# Shaping a minibinder against a transcriptional repressor

The target is a transcriptional repressor from Betaproteobacteria, or possibly one domain of it.

Target sequence: MAFVYCMDEQRNYCFSLSRFPDEQRIEVMVRDQLVCKVDDVSMTLDGRTMRVALDSTVAARLDGESSYVIELNATEEDLLGVRAALQKIFEGRSGLRIVESGER

Starting binder sequence: LVEKVVEVLKLFKKTLKKAMKKGDEKLERKAKNLFYDMLRGSPKDVIKQIDEDDEEGLKELAKVLAENVYSKKEYKKRLNNIEKEMKEILKELN

The predicted pose of the binder on its target:
């Protein structure tokens, strides 16, 4: 099991991805209560920046927002954990892209 | 408080595993919603991979949750309610 839960206190808004044990689909949750199970998500991790794109159908099932830019509050050591969690969430999926240093 | 969070996290893992084995999607959703309620309102990003047998991973998550709440008293009340509801789900799964 792996999950990412990101909270923006100023907007009182959360974004979460989870992969629960023995499940094939990724669970997207926003605003602590809106959930949608999906086969894949478009996500790029670039340093401390997570960029998420949801298709319009998924966004409509949530709160209508289809594009996220999330700045993680993370140290370099924490970023290794972020990478491991995301790789586990996207196991068997193609939507995750991790930008290596030097690719910019 | 950390110890209580660990107890409730263990209870969640047990409850979810049993609900999924039985294919009970309604109770599975209830358990997941209670898990999300444990995360709600944390000012820090919570990013974890949890193995079933990893006691240290659970303790680390519990410390993050307990240390990043506005009111430890209110969070403990929330945990007590979550624990009660989780036990009711387990009872229905039996």

All structures and effects described here are predicted, and none is measured.

## The paired strand and its surroundings

The P43R/K48R mutant, modelled with the target, is seemingly a stronger binder. Binder Lys48 originally pairs its backbone with target Phe3, whereas Arg48 lies against target Val4, Gly81 and Val82 and forms a salt bridge with Asp78. The binder's strand appears to slip by one residue, so that its Ile47 replaces Val46 as the backbone partner of target Tyr5. Binder Arg43 makes no lasting contact from its loop, but neither mutation is tested alone. This mutant becomes the parent sequence.

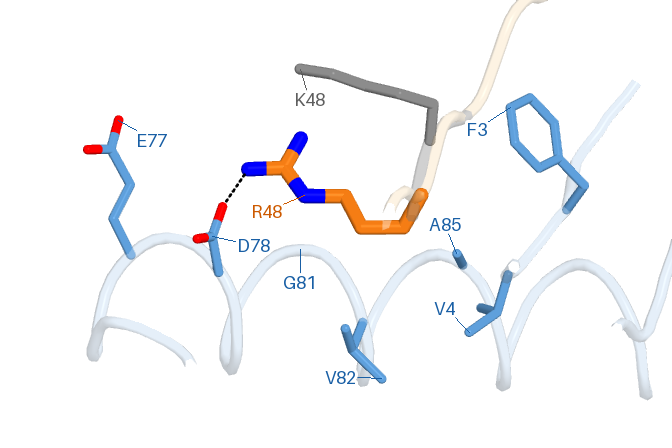
K48R near target Phe3, Val4, Asp78 and Val82, with the old side chain gray, the new one orange and target residues blue. In every panel, a dashed line is a polar contact in that particular model; some don't hold up in repeat predictions, and the text doesn't count them.

The I47L/L61V mutant is predicted to keep about the same affinity. Binder Leu47 retains the backbone hydrogen bond to target Tyr5 but loses contact with Phe3, which Val61 in the binder's third helix still reaches. Both sites seem to tolerate a similar aliphatic side chain. The parent sequence stays.

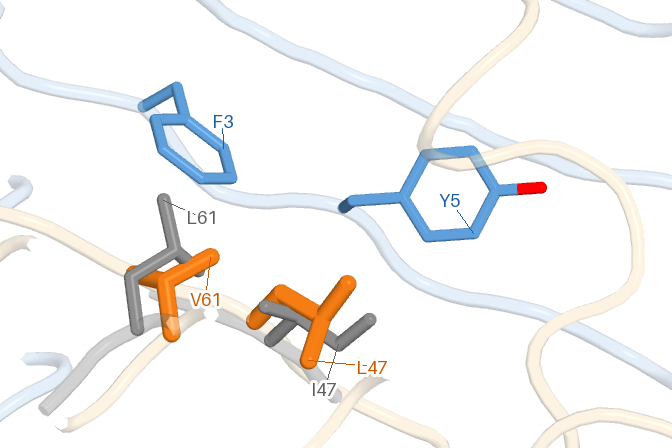
I47L and L61V beside target Phe3 and Tyr5.

For L16I/I50Y, the computed effect on binding is negligible. In the binder's first helix, residue 16 shifts from target Phe20 to Pro21. On its strand, Tyr50 covers target Ala84 and Ala85 as isoleucine does, and also reaches Gly81. The extra coverage brings no net benefit, and neither mutation is kept.

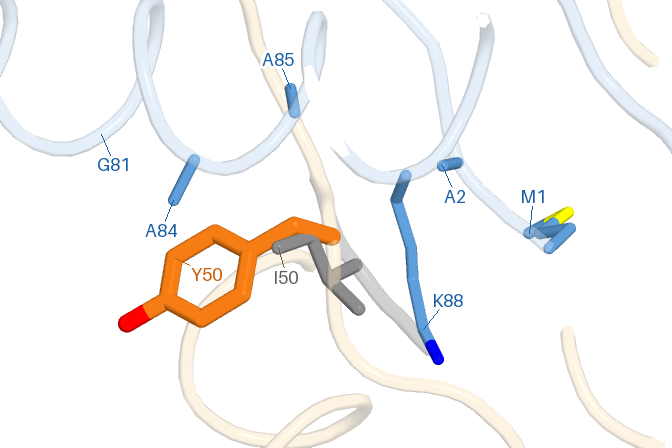
I50Y with target Gly81, Ala84 and Ala85.

Once I47L and Y70I are introduced, predicted binding is neither tighter nor weaker. Binder Leu47 again pairs with target Tyr5, while loop residue 70 gives up its hydrogen bond and packing with target Glu9. That contact therefore looks dispensable. The parent sequence is unchanged.

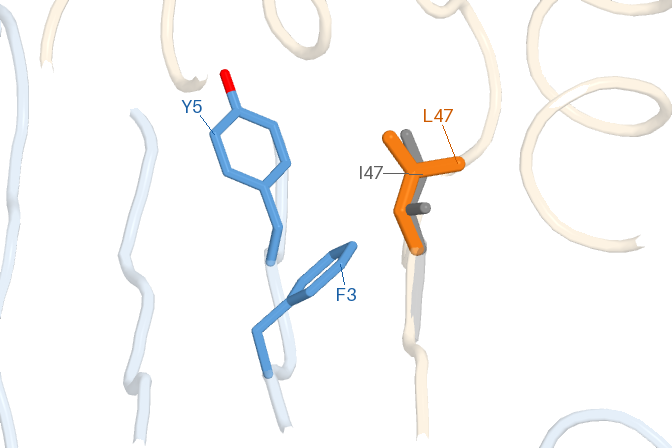
I47L next to target Phe3 and Tyr5.

The next mutant modelled is R40K/R48Y, and it appears to enhance binding. Binder Tyr48 exchanges the salt bridge to target Asp78 for a hydrogen bond and rests on Val4, Asp78, Gly81 and Val82. A flat ring plausibly suits a helix face left open by glycine. Binder loop residue 40 only grazes the target in either form, though it may still contribute. Both mutations are carried forward.

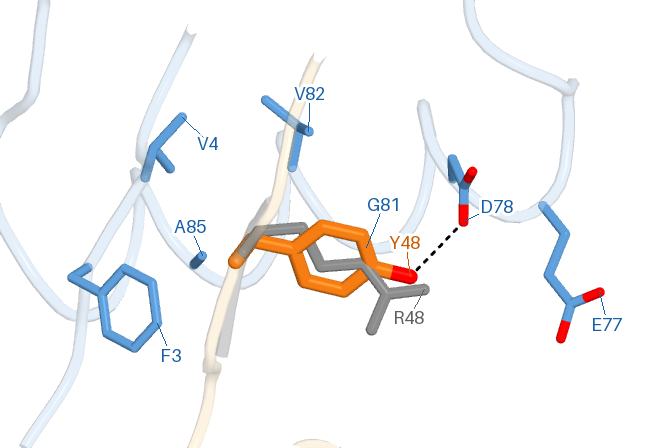
R48Y among target Val4, Asp78, Gly81 and Val82.

## The first helix, the strand and the flanking loops

In the modelled complex, M20N/Q49H seems to be a stronger binder. Binder Met20 lies against target Asp22 and Glu23, and its replacement, Asn20, hydrogen bonds to Glu23, arguably a better match for an acidic loop. On the binder's strand, His49 preserves glutamine's backbone pairing and packing with target Phe3. The two effects cannot be separated, and both mutations join the parent sequence.

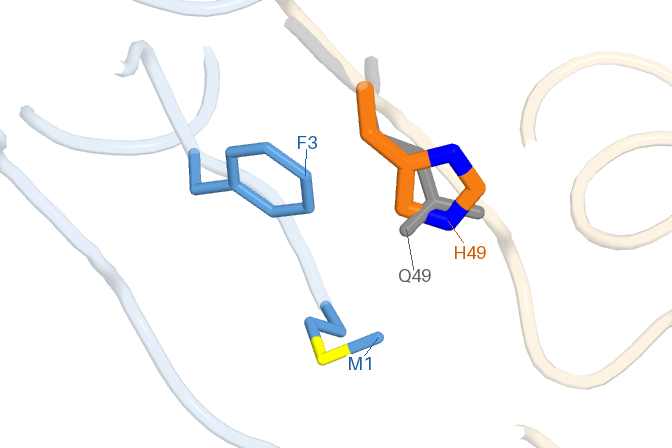
Q49H beside target Met1 and Phe3.

The L16I/I50Q mutant is expected to lose affinity. Binder residue 16 again moves from target Phe20 to Pro21, and Gln50 touches target Ala84 but no longer Ala85. Since L16I is tolerated alongside I50Y in an earlier parent, the likelier cause is a polar amide on this small nonpolar patch. The mutant is set aside.

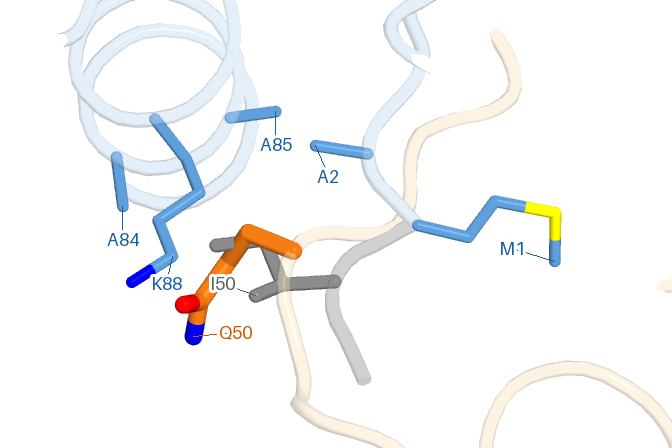
I50Q near target Ala84, Ala85 and Lys88.

For K40R/E52N, the predicted effect on binding is unfavorable. Both sites lie in binder loops. Neutral Asn52 cannot keep glutamate's salt bridge to target Lys88, and Arg40 only brushes target Asp32, against which lysine rests. A new salt bridge from binder Arg43 to target Glu9 apparently fails to compensate, so the parent sequence stands.

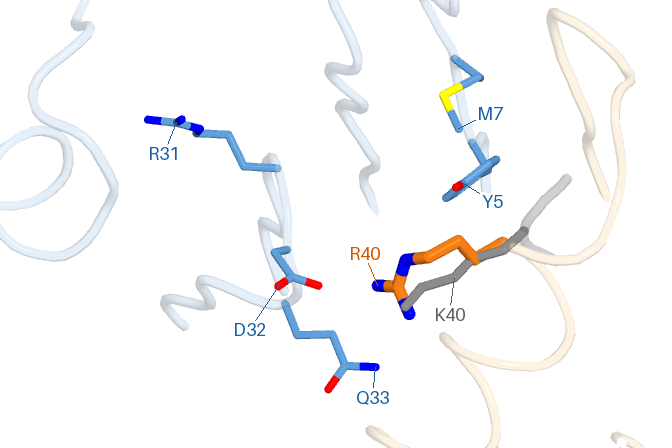
K40R with target Tyr5, Arg31 and Asp32.

With F12Y and K44R in place, predicted binding becomes far weaker. Binder Arg44 keeps the loop's salt bridge to target Asp78. In the binder's first helix, however, Tyr12 scarcely reaches target Phe20, Leu16 leaves that ring, and Asn20 loses its bond to target Glu23. The added hydroxyl may unsettle a closely fitted hydrophobic face. Neither mutation is retained.

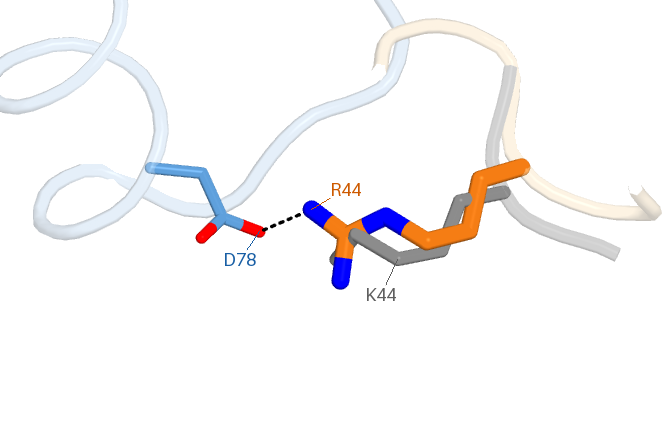
K44R beside target Asp78.

Modelling L16Y/Y48N suggests that it impairs binding. Binder Tyr16 keeps contact with target Phe20 and adds hydrogen bonds to Glu23 and the Pro21 backbone. The short binder Asn48 still touches target Gly81 and Val82 but loses Asp78, and binder Asn20 loses its hydrogen bond. These losses may outweigh the additions, and the mutant is dropped.

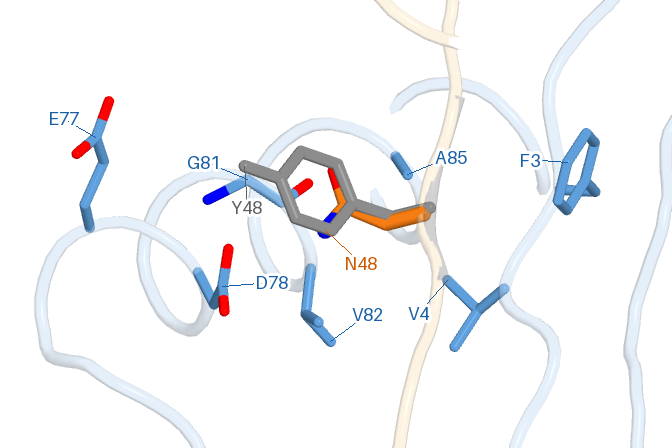
Y48N near target Asp78, Gly81 and Val82.

## Around target Phe3, Tyr5 and Phe20

The I47A/H49G mutant, as modelled, is seemingly a much weaker binder. The binder's strand loses both packing and backbone hydrogen bonds from these positions to target Tyr5 and Phe3. Alanine and glycine offer little surface and favor strands less than the residues they replace, which could explain how side-chain changes undo backbone pairing. The parent sequence is kept.

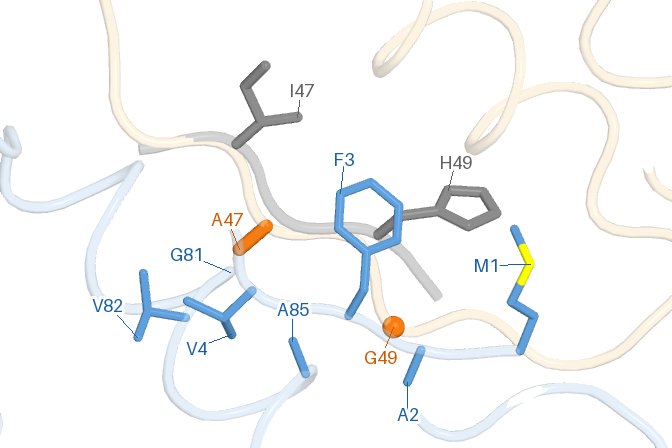
I47A and H49G with target Met1, Ala2, Phe3 and Val82.

The E28L/F35Y mutant is predicted to suffer a large loss of affinity. In the binder's second helix, Leu28 removes a negative charge near target Glu23 and Glu27, but also the salt bridge to Lys37. Binder Tyr35 stays on target Phe3 and Phe20 and adds Met1, while binder Leu16 slips off Phe20. The missing bridge, a hydroxyl in the aromatic cluster, or both could be responsible. Both mutations are discarded.

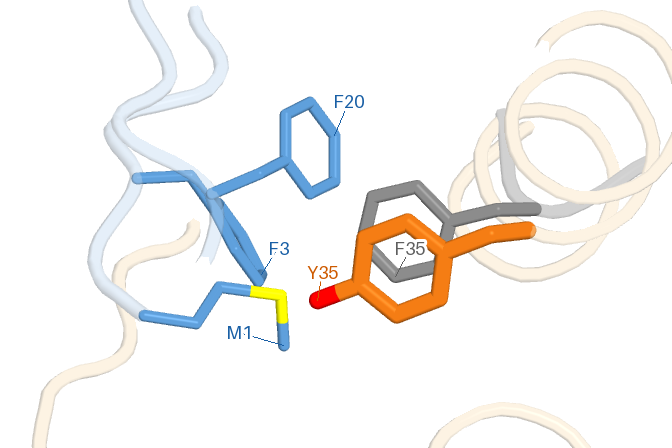
F35Y among target Met1, Phe3 and Phe20.

The computed effect of L39F/E52D on binding is unfavorable. Binder Phe39, in the second helix, still meets target Phe3 and Tyr5, and binder Asp52 still pairs with target Lys88, so their own contacts do not explain the result. The larger ring may disturb its neighbors, since binder Tyr36 loses its hydrogen bond to target Glu27 and binder Ile47 its packing with Tyr5. The parent sequence remains.

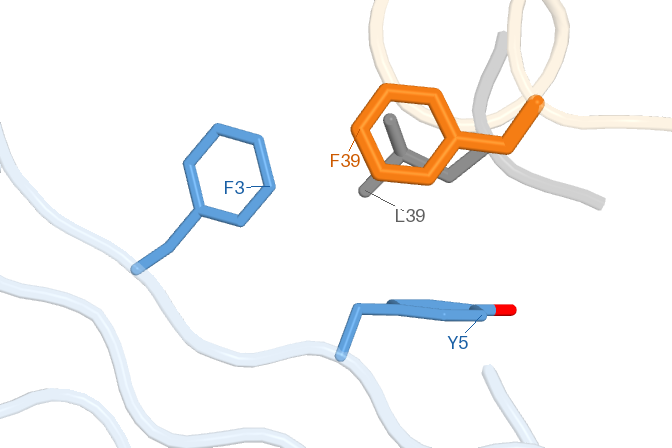
L39F against target Phe3 and Tyr5.

## The loop before the strand and other contact sites

Once F12I and D45R are introduced, the design is expected to bind more weakly. Binder Ile12 loses target Phe20, much as tyrosine does at this position. In the binder's loop, Arg45 keeps the backbone bond to target Met7 but lacks aspartate's hydrogen bond and packing with Asn73. Either loss could matter, and neither mutation is adopted.

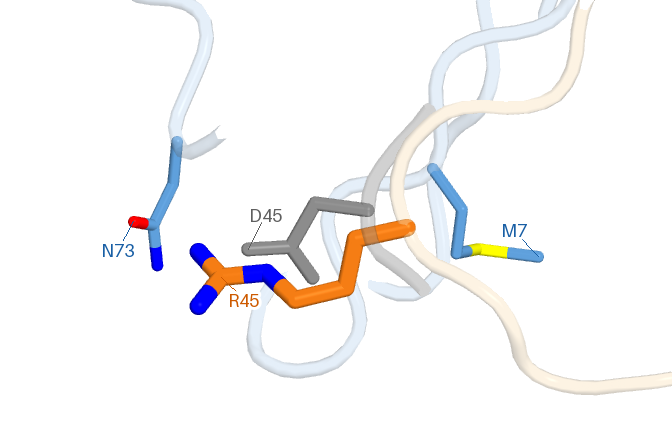
D45R beside target Met7 and Asn73.

When L39V/D45E is modelled, it appears to impair binding. Binder Val39 still touches target Phe3 and Tyr5, though it may fill the space less well than leucine. Binder Glu45 keeps the hydrogen bonds to target Met7 and Asn73 but no longer nestles against the latter. Side-chain fit may matter at either site. The mutant is not carried forward.

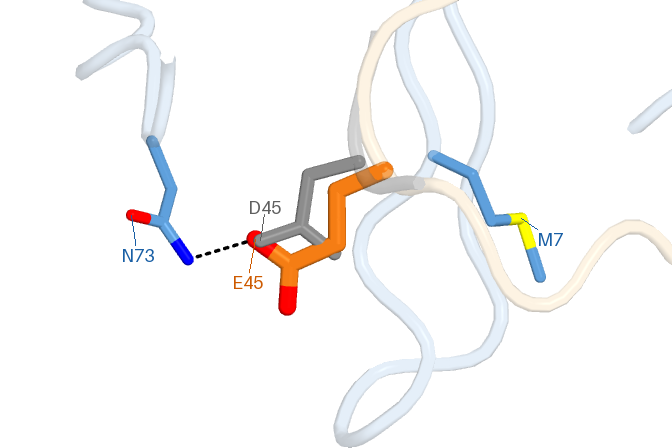
D45E beside target Met7 and Asn73.

The K40R/Y70K mutant, modelled with the target, is seemingly a weaker binder. Binder Lys70 forms a salt bridge with target Glu9, which tyrosine only skims in this parent. Binder residue 40 again loses target Asp32, and binder Lys44 loses its bridge to target Asp78. K40R recurs in weakened mutants, which implicates it without isolating it. The parent sequence stays.

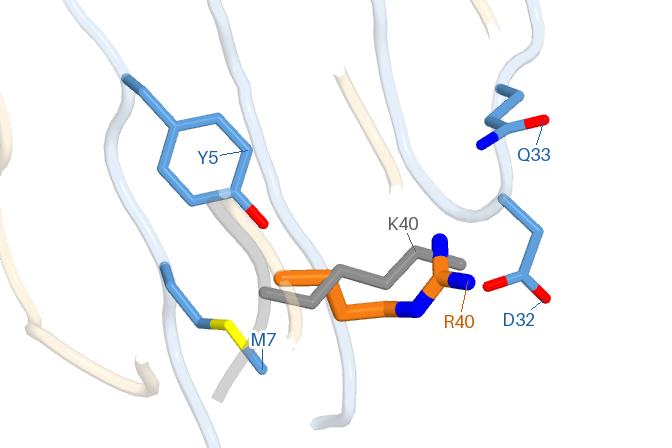
K40R near target Tyr5, Met7, Asp32 and Gln33.

## The interface as a whole

The best design carries M20N, R40K, P43R, K48Y and Q49H. It is predicted to bind far better than the starting design, and its interface is modelled with confidence.

Final binder sequence: LVEKVVEVLKLFKKTLKKANKKGDEKLERKAKNLFYDMLKGSRKDVIYHIDEDDEEGLKELAKVLAENVYSKKEYKKRLNNIEKEMKEILKELN

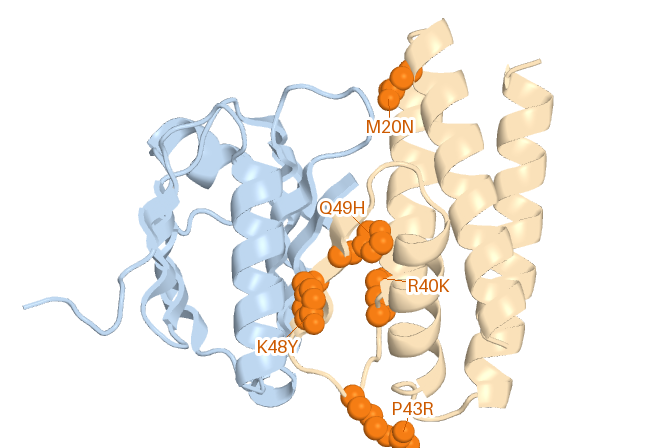
The final complex, with the target pale blue, the binder pale orange and side chains that differ from the start as orange spheres.

Because the mutations come in pairs, preferences at single positions are inferences. The predictions favor a binder strand whose residues 47, 49 and 51 pair with the backbone of target Tyr5, Phe3 and Met1. Isoleucine or leucine serves at 47, and histidine at 49. Facing the target helix, they favor tyrosine at binder position 48 and a large hydrophobic side chain, isoleucine or tyrosine, at 50.

Over target Phe3, Tyr5 and Phe20, the favored surface consists of binder Phe12, Leu16, Phe35, Tyr36 and Leu39. Polar contacts ring this core: binder Asn20, Glu28, Lys40, Asp45 and Glu52 meet target Glu23, Lys37, Asp32, Asn73 and Lys88, respectively.

The predictions argue against stripping binder positions 47 and 49 to alanine and glycine, adding hydroxyls at 12 or 35, resizing 39 or 45, and placing arginine at 40 or amides at 48 or 50. They also discourage giving up the salt bridges at 28 and 52, and show no net reward for adding one to target Glu9.